# A helical minibinder against a LytTR-type domain

A tyrosine sits on a helix near the end of our target, an HTH LytTR-type domain-containing protein from Bacillota. It shares the site with a lysine, a group of phenylalanines and the edge of a strand.

The target sequence is: MKFKLIIDKTQEETVVATVHGRSRLTDELELLVQQHDGSDRVAAHTEDGMRMLPFSDIECVTVLDGKTYAITRSGDRCRLKLRLYELEAMLPASFIRINKSALANEAHLERFTASFNGAVDAVFRSGYREYVSRRCFAEIKRRYDNL

Our starting design, a 65-residue minibinder, is: MTIPQAEARLKTVQGEYKQIKKLIREALANPGTVPPALNIYLVSRILFKQEKHSLRQLIREKRAQ

Modelled complex:
Amino acid sequence: MKFKLIIDKTQEETVVATVHGRSRLTDELELLVQQHDGSDRVAAHTEDGMRMLPFSDIECVTVLDGKTYAITRSGDRCRLKLRLYELEAMLPASFIRINKSALANEAHLERFTASFNGAVDAVFRSGYREYVSRRCFAEIKRRYDNL
Amino acid sequence: MTIPQAEARLKTVQGEYKQIKKLIREALANPGTVPPALNIYLVSRILFKQEKHSLRQLIREKRAQ
């Protein structure tokens, strides 16, 4: 792959990658451009195609069977073609870790519940539920102990 | 987990349960309490109560062996 830098103050700033197919390199380039722009959205994939999903519409990011998904404010599940650690680097501070495979948007978090067997769930405004680990719940509680 | 370990943990959890009940009383008495805090404390109380029960049951079962 050849690199070419064109400095032209009369043109909109763009990054154009001409490639033979999608790869780790193209995924990394997309992430860098999103981080540079201070983007408030991410590309999400559904049966109907791709759309740009605002972070404010995301209730939860979760990993299932090695694939990363966003749960939207409507309760819909969308595929994110980014790894969880990449999303952690770009998501706003309202996103908090609730288990090894999930980030919750605190802005959409309605409440926590305890099940009969001691499991804790985060309950989102859409009605979506995600498991909260004991370690993560203890960390979340600690934030309020100082208020 | 051994019986001495379970007994030490039970003592700690009993202290935590007592403290969380105090925090709930204070939250209910304070009109400036941050709304999410009460829910978190109520869930914590449930978890500590369940852990106390589980530890007591474990100790009884091990002593019966």
């Amino acid at each position: 792959m050849k690199f070419k830098l064109i400095i032209d103050k009369t043109q909109e700033e763009t990054v154009v990658a001409t490639v033979h197919g999608r790869s780790r390199l193209t995924d990394e380039l997309e992430l860098l451009v999103q981080q540079h722009d201070g983007s408030d959205r991410v590309a999400a994939h559904t049966e109907d195609g791709m759309r740009m999903l605002p972070f404010s519409d995301i209730e939860c990011v979760t990993v299932l069977d090695g694939k990363t998904y966003a749960i939207t404010r409507s309760g819909d599940r969308c595929r994110l073609k980014l790894r969880l650690y990449e999303l952690e680097a770009m998501l706003p501070a309202s996103f908090i870790r609730i288990n090894k495979s999930a980030l919750a948007n605190e802005a959409h978090l309605e409440r926590f519940t305890a099940s009969f067997n001691g499991a804790v769930d985060a309950v989102f405004r859409s009605g979506y539920r995600e498991y909260v680990s004991r370690r993560c719940f203890a960390e979340i509680k600690r934030r309020y102990d100082n208020l | 987990m051994t019986i001495p370990q379970a007994e030490a943990r039970l003592k700690t959890v009993q202290g935590e349960y007592k403290q969380i009940k105090k925090l709930i009383r204070e939250a209910l008495a304070n009109p400036g309490t941050v709304p999410p805090a009460l829910n978190i404390y109520l869930v914590s109380r449930i978890l500590f109560k369940q852990e106390k029960h589980s530890l007591r049951q474990l100790i009884r079962e091990k002593r019966a062996q």

All the structures and binding outcomes here come from computation, and none has been measured.

Every target residue we discuss is numbered above 100, so lower numbers always belong to the binder. The binder's second helix lies across the site, from that tyrosine, Tyr144, over Phe112, Val120 and Phe137, to the loop at Phe116. Each trial alters the reference, meaning the best design so far, and is judged against it. Changes carry forward only when a variant becomes the new reference.

## Along the binding helix

Val34, in a binder loop, grazes Tyr144, and Ser44 on the second helix rests against Lys141. If we make Val34→Met/Ser44→Phe, do we lose affinity? Yes, predicted affinity falls. The variant has no reliable pose, so contacts cannot tell us which change is responsible.

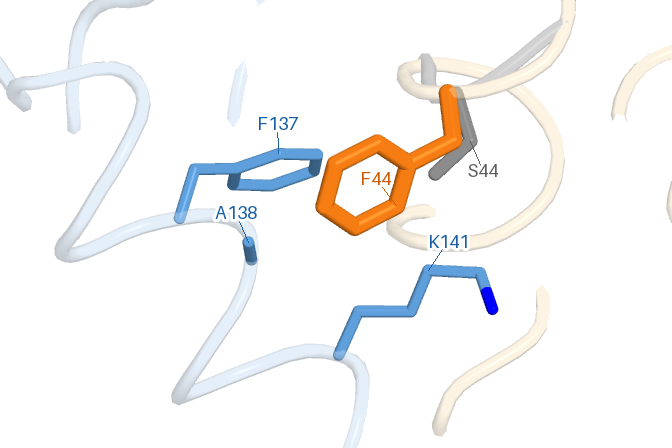
Ser44→Phe laid onto the earlier pose near Phe137, Ala138 and Lys141, with the old side chain gray, the new one orange and target residues blue. Throughout, dashed lines are the polar contacts of just the one model drawn; the discussion ignores those that don't recur across predictions.

Asn39 lies against Arg111 and hydrogen-bonds to the backbone of Phe112, while Ile46 touches Ala114. Would you say Asn39→Met/Ile46→Pro makes a better or a worse binder? A far worse one, by prediction, with no dependable pose. Methionine cannot replace that hydrogen bond and proline tends to break helices, so either could be at fault.

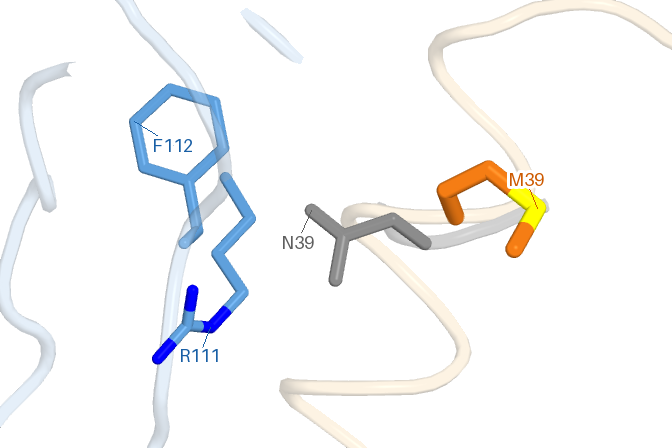
Asn39→Met laid onto the earlier pose, beside the target's Arg111 and Phe112.

Leu23, on the first helix, just reaches Asp145, and Gln50, on the second, hydrogen-bonds to the backbone of Phe116 and Gly118. True or false: Leu23→Glu/Gln50→Glu would favor binding? False; it is predicted to disfavor binding. With two negative charges added together and the pose uncertain, the cause stays open.

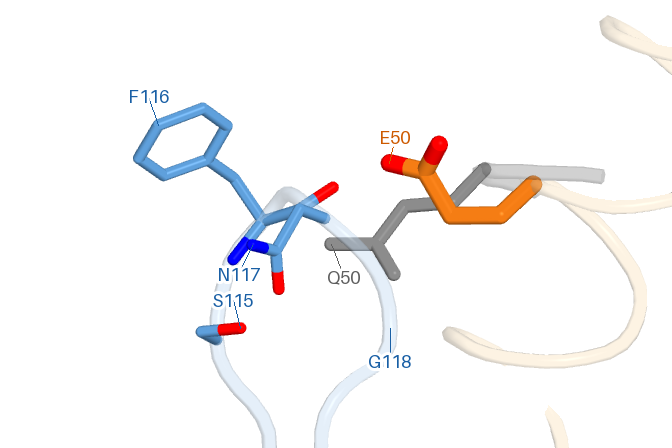
Gln50→Glu beside the target's stretch from Ser115 to Gly118.

Leu47 nestles against Gly118, Val120 and Phe137. Is there any binding penalty from Leu47→Tyr? Yes, a large predicted penalty. No trustworthy pose emerges, but this largely nonpolar spot probably suits leucine better than a long, rigid ring with a polar tip.

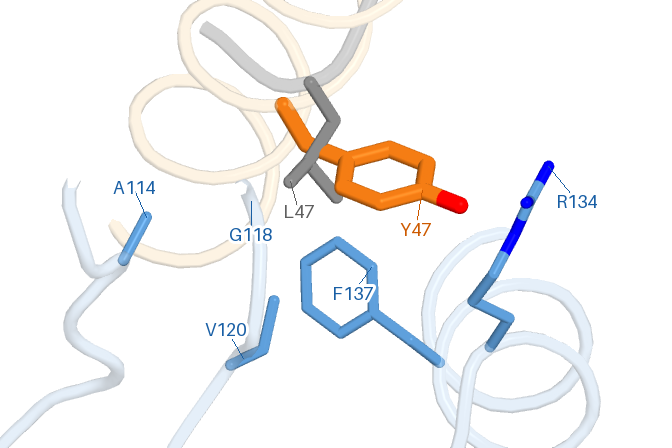
Leu47→Tyr among the target's Gly118, Val120, Arg134 and Phe137.

Val43 sits amid Phe112, Thr113, Val120 and Phe137, next to Ser44 on Lys141. If we make Val43→Ile/Ser44→Lys, do we lose affinity? Yes, computed affinity falls sharply, and the binder cannot be placed with confidence. Isoleucine may overfill a snug space, or the new lysine may repel Lys141.

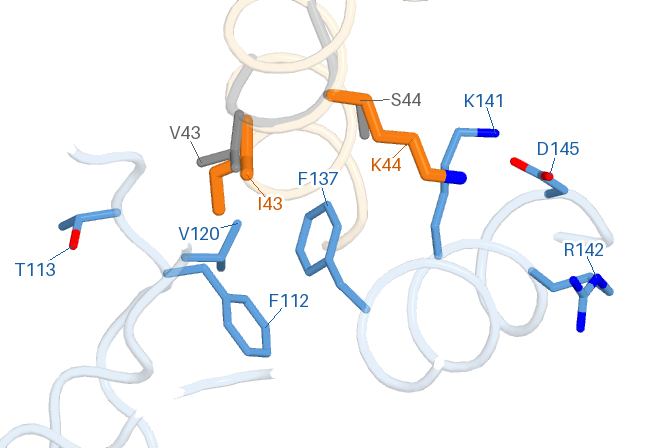
Val43→Ile/Ser44→Lys laid onto the earlier pose, with Phe112, Val120, Phe137 and Lys141.

## Around Phe112 and Tyr144

Pro36, early in the second helix, leans only on Tyr144. Can you judge whether Pro36→Met gives a better or a worse binder? A far better one in the model, and it becomes the reference. Met36 keeps Tyr144 and adds Leu109, Arg111 and Phe112. Its flexible, nonpolar chain seems to fill space between the target's strand and helix that proline cannot reach.

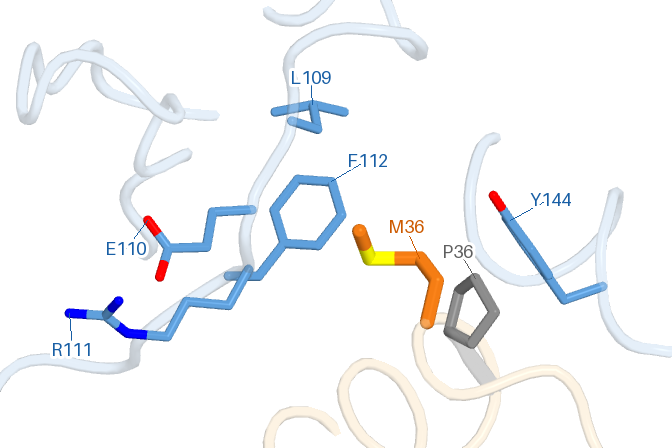
Pro36→Met with the target's Leu109, Arg111, Phe112 and Tyr144.

Return to Val43, surrounded by Phe112, Thr113, Val120 and Phe137. True or false: Val43→Ala would favor binding? False; modelled binding weakens. Alanine only brushes the two phenylalanines, which suggests that valine's two methyl groups supply useful packing at the center of the interface.

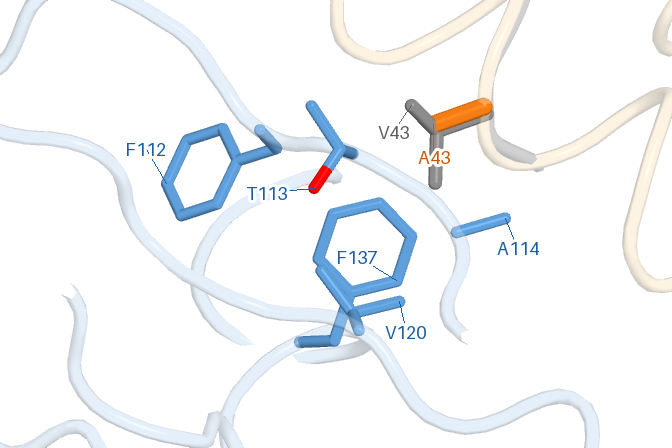
Val43→Ala facing Phe112, Thr113, Val120 and Phe137.

Leu23 makes glancing contact with Lys141 and Asp145. Any binding penalty from Leu23→Phe? None is predicted, and no bonus either, so leucine stays. The ring skims Asp145, and the binder's Tyr41 loses its packing against Lys141. Apparently neither hydrophobic residue gains much from this charged rim.

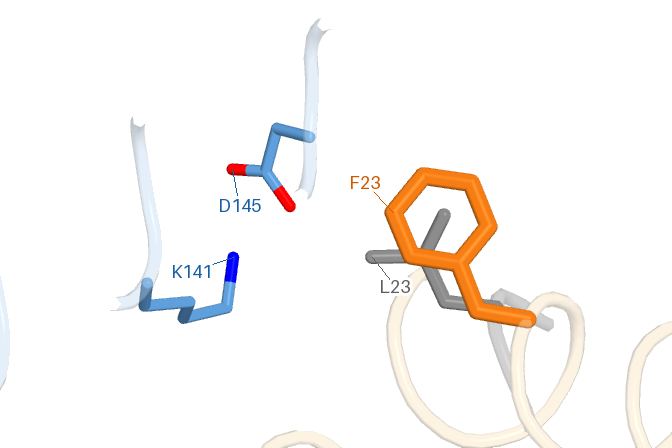
Leu23→Phe near the target's Lys141 and Asp145.

Met36 spans Leu109, Arg111, Phe112 and Tyr144. If we make Met36→Glu, do we lose affinity? Yes, expected affinity drops. The binder adopts a different pose, in which Glu36 merely grazes Gly118. A carboxylate is probably costly to bury in methionine's mostly hydrophobic niche, even with an arginine nearby.

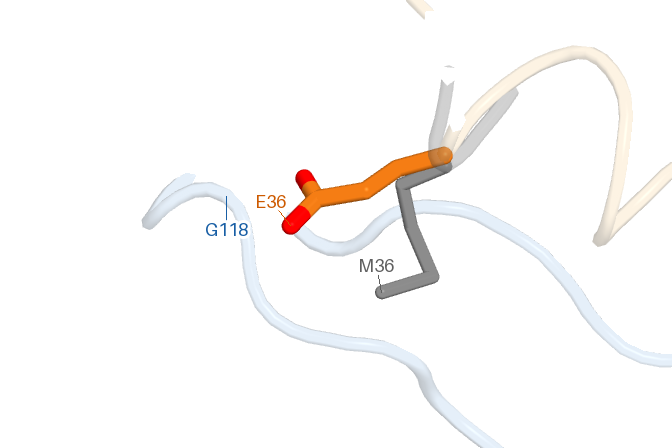
Met36→Glu near Gly118, with the old binder laid onto the new pose.

Ala37 lies against Tyr144, and Leu47 now touches Arg134 as well as Gly118, Val120 and Phe137. Does Ala37→Trp/Leu47→Tyr make a better or a worse binder? A much worse one, the prediction says. Trp37 still meets Tyr144, but Tyr47 gives up Gly118, while Val43 loses Thr113 and Ile46 loses Ala114. The added bulk may lift the helix off the strand. Since Tyr47 does badly alone, we learn little about the tryptophan.

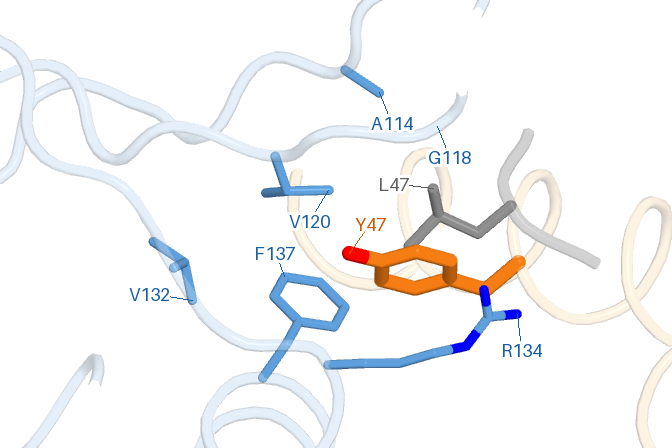
Leu47→Tyr with Ala114, Gly118, Val120, Arg134 and Phe137.

Now pair Ala37, on Tyr144, with Asn39, which touches Arg111 and bonds to the Phe112 backbone. True or false: Ala37→Glu/Asn39→His would favor binding? False; predicted binding suffers greatly. Both new residues keep their packing partners, but the backbone hydrogen bond disappears. Met36 also slips off Arg111 and Tyr144, and Tyr41 off Lys141, although Ile40 gains Ile140. The missing bond and loosened methionine plausibly outweigh that gain.

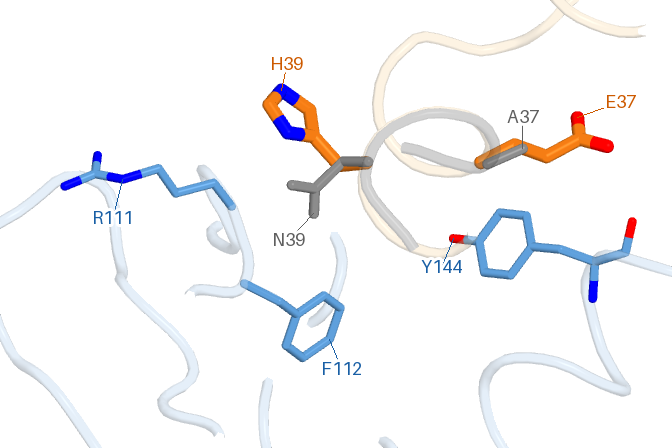
Ala37→Glu/Asn39→His against Arg111, Phe112 and Tyr144.

Consider Met36 again, between Leu109, Arg111, Phe112 and Tyr144. Any binding penalty from Met36→Tyr? Yes, the computed penalty is heavy, and the pose is unresolved. A broad, stiff ring likely cannot follow the path that methionine takes.

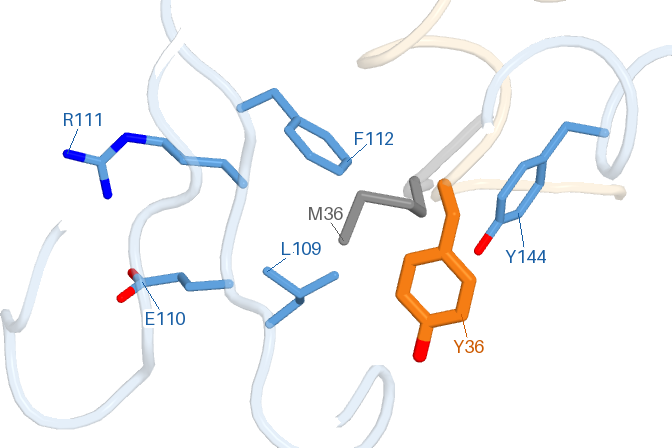
Met36→Tyr laid onto the earlier pose, among Leu109, Arg111, Phe112 and Tyr144.

## The target helix around Lys141

Leu23 lightly touches Lys141 and Asp145, and Val34 hardly reaches Tyr144. If we make Leu23→Glu/Val34→Leu, do we lose affinity? No, we gain predicted affinity, and both changes enter the reference. Glu23 forms a salt bridge with Lys141, despite the nearby like charge of Asp145, and the longer Leu34 settles onto Tyr144. Either contact could supply the gain. Glu23 also appears in the earlier, weaker pairing with Glu50, which casts suspicion on that partner.

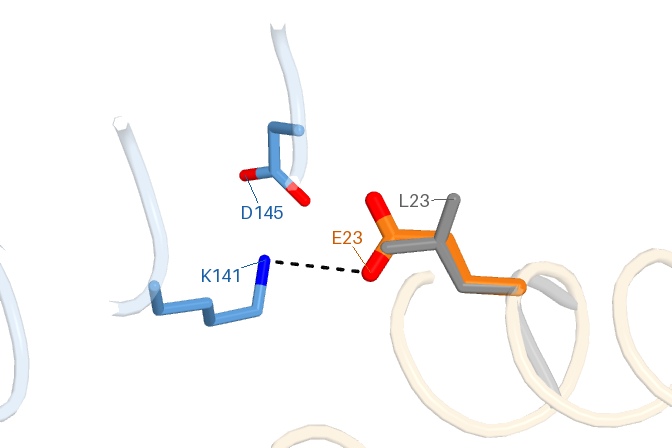
Leu23→Glu beside the target's Lys141 and Asp145.

Asn39 still holds Arg111 and the Phe112 backbone, and Leu47 covers Gly118, Val120, Arg134 and Phe137. Would you expect Asn39→Val/Leu47→Asn to give a better or a worse binder? A far worse one, as modelled, with no credible pose. Both changes plausibly mismatch their surroundings: valine's side chain cannot hydrogen-bond, and asparagine brings a polar amide to a hydrophobic patch.

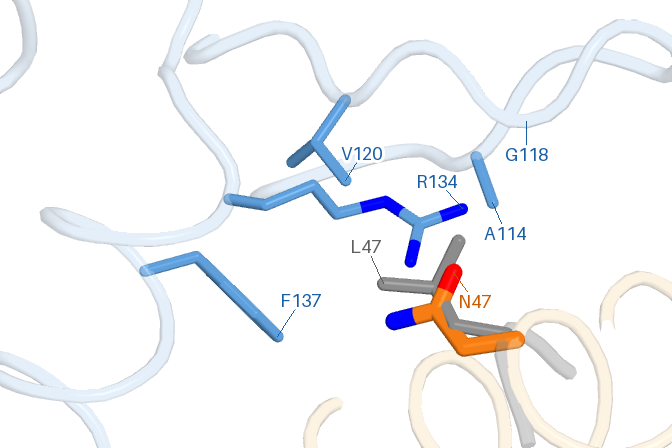
Leu47→Asn laid onto the earlier pose, near Gly118, Val120, Arg134 and Phe137.

Ser44 touches only Lys141, and Phe48, a helical turn further on, has no lasting target contact. True or false: Ser44→Tyr/Phe48→Tyr would favor binding? True, by prediction, and this variant becomes the reference. Tyr44 lies against Phe137 and Lys141 and hydrogen-bonds to the backbone of Ala138, while Leu34 picks up Leu147. Tyr48 still has no steady partner, so Tyr44 is the likelier contributor, though no trial isolates it. The earlier Phe44 lacks this hydroxyl, but it also comes with Met34, which clouds the comparison.

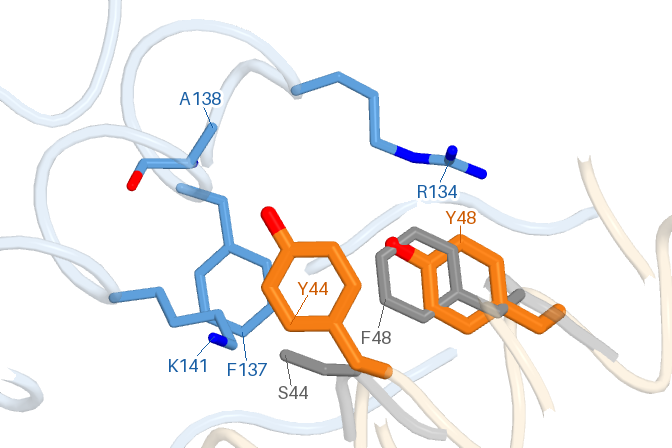
Ser44→Tyr/Phe48→Tyr with Arg134, Phe137, Ala138 and Lys141.

## The two ends of the interface

At one end Leu34 rests on Tyr144 and Leu147; toward the other, Leu47 meets Ala114, Gly118, Val120, Arg134 and Phe137. Any binding penalty from Leu34→Lys/Leu47→Phe? Yes, a penalty is predicted. Lys34 keeps Tyr144 but loses Leu147, Phe47 trades Phe137 for Ala119, and Gln50 loses a hydrogen bond to the Ser115 backbone. Poorer hydrophobic fit at either end could explain it.

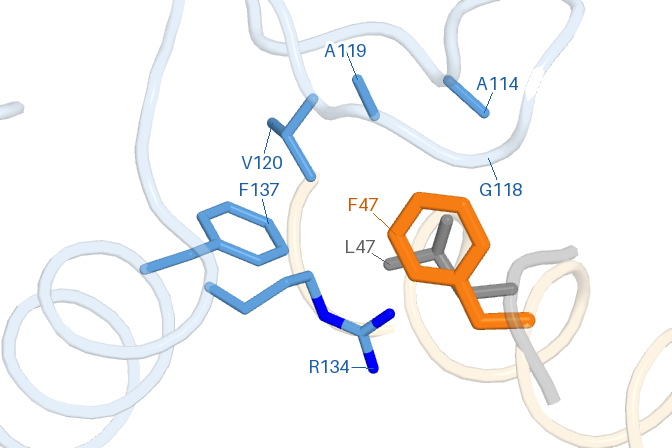
Leu47→Phe among Ala114, Gly118, Ala119, Val120, Arg134 and Phe137.

Ala37 presents just a methyl group to Tyr144. If we make Ala37→Ser, do we lose affinity? Yes, modelled affinity falls steeply, leaving no reliable pose to inspect. Serine may put an unsatisfied hydroxyl into a close nonpolar contact, and it also supports a helix less well than alanine.

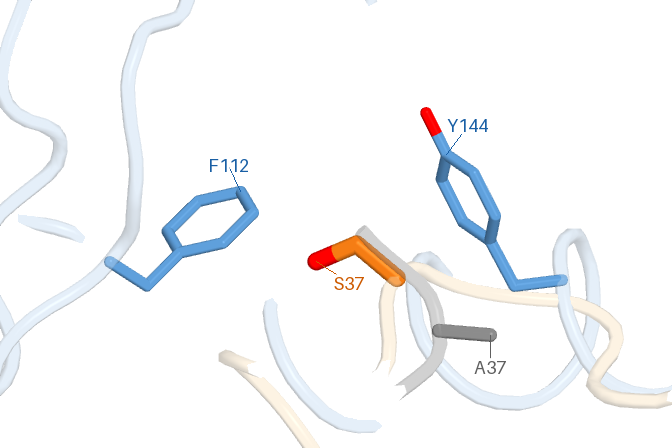
Ala37→Ser laid onto the earlier pose, beside Phe112 and Tyr144.

Ile20, on the first helix, skims Lys141, and Gln50 now hydrogen-bonds to the backbone of Ser115 and Phe116. Is the binder better or worse after Ile20→Trp/Gln50→Glu? Far worse, in the prediction. Trp20 finds no stable contact, Glu50 touches Phe116 without either hydrogen bond, and Leu47 loses Ala114. Glutamine's amide can donate hydrogen bonds, whereas a charged glutamate cannot. That would fit both trials containing Glu50, although neither tests it alone.

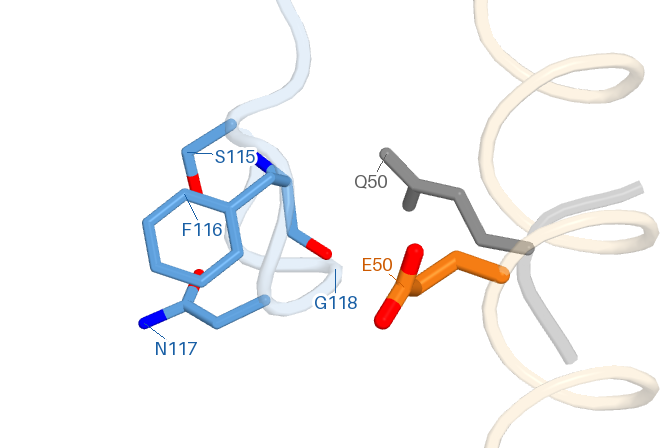
Gln50→Glu next to Ser115, Phe116, Asn117 and Gly118.

Glu23 pairs with Lys141 close to Asp145, while Tyr41 lies on Lys141 and hydrogen-bonds to Asp145. True or false: Glu23→Gln/Tyr41→Lys would favor binding? False; predicted binding is about the same, and the reference stands. Gln23 hydrogen-bonds to Lys141, and Lys41 forms a salt bridge with Asp145. One set of polar partners seems to substitute for the other.

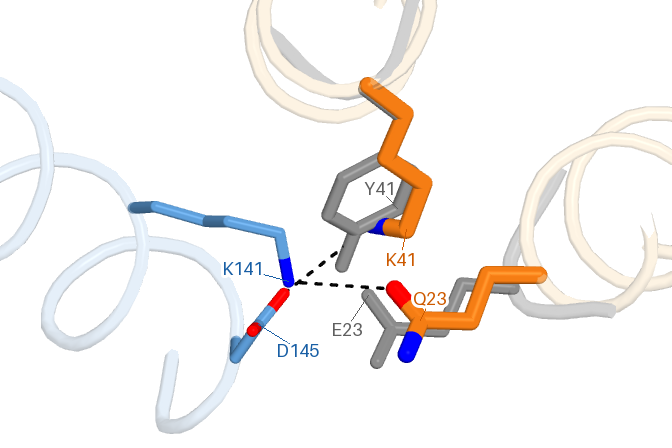
Glu23→Gln/Tyr41→Lys facing the target's Lys141 and Asp145.

## The interface as a whole

The best design of the series carries Leu23→Glu/Val34→Leu/Pro36→Met/Ser44→Tyr/Phe48→Tyr. It is predicted to bind far better than the start, and its interface is modelled with confidence.

Its sequence is: MTIPQAEARLKTVQGEYKQIKKEIREALANPGTLPMALNIYLVYRILYKQEKHSLRQLIREKRAQ

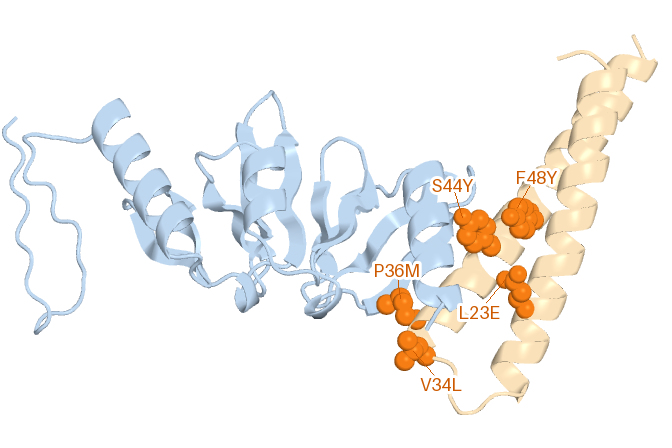
The whole final complex, with the target pale blue, the binder pale orange and the side chains that differ from the start as orange spheres.

So what does this target want? The predictions favor a helix with closely fitted nonpolar side chains: flexible methionine at 36 between Leu109, Phe112 and Tyr144, alanine at 37 against Tyr144, and valine at 43 and leucine at 47 over Val120 and Phe137. Ile40 and Ile46 complete this face, though neither is varied alone. Along the target's strand and loop, the favored designs keep the amides of Asn39 and Gln50, which hydrogen-bond to backbone.

At the rim, the predictions favor leucine at 34, tyrosine at 44 and polar partners for Lys141 and Asp145 at 23 and 41, all on evidence from paired changes. They argue against glutamate or tyrosine at 36, serine at 37, alanine at 43 and tyrosine at 47. Less directly, they also caution against other replacements for Leu47, proline in the middle of the helix, and giving up either amide.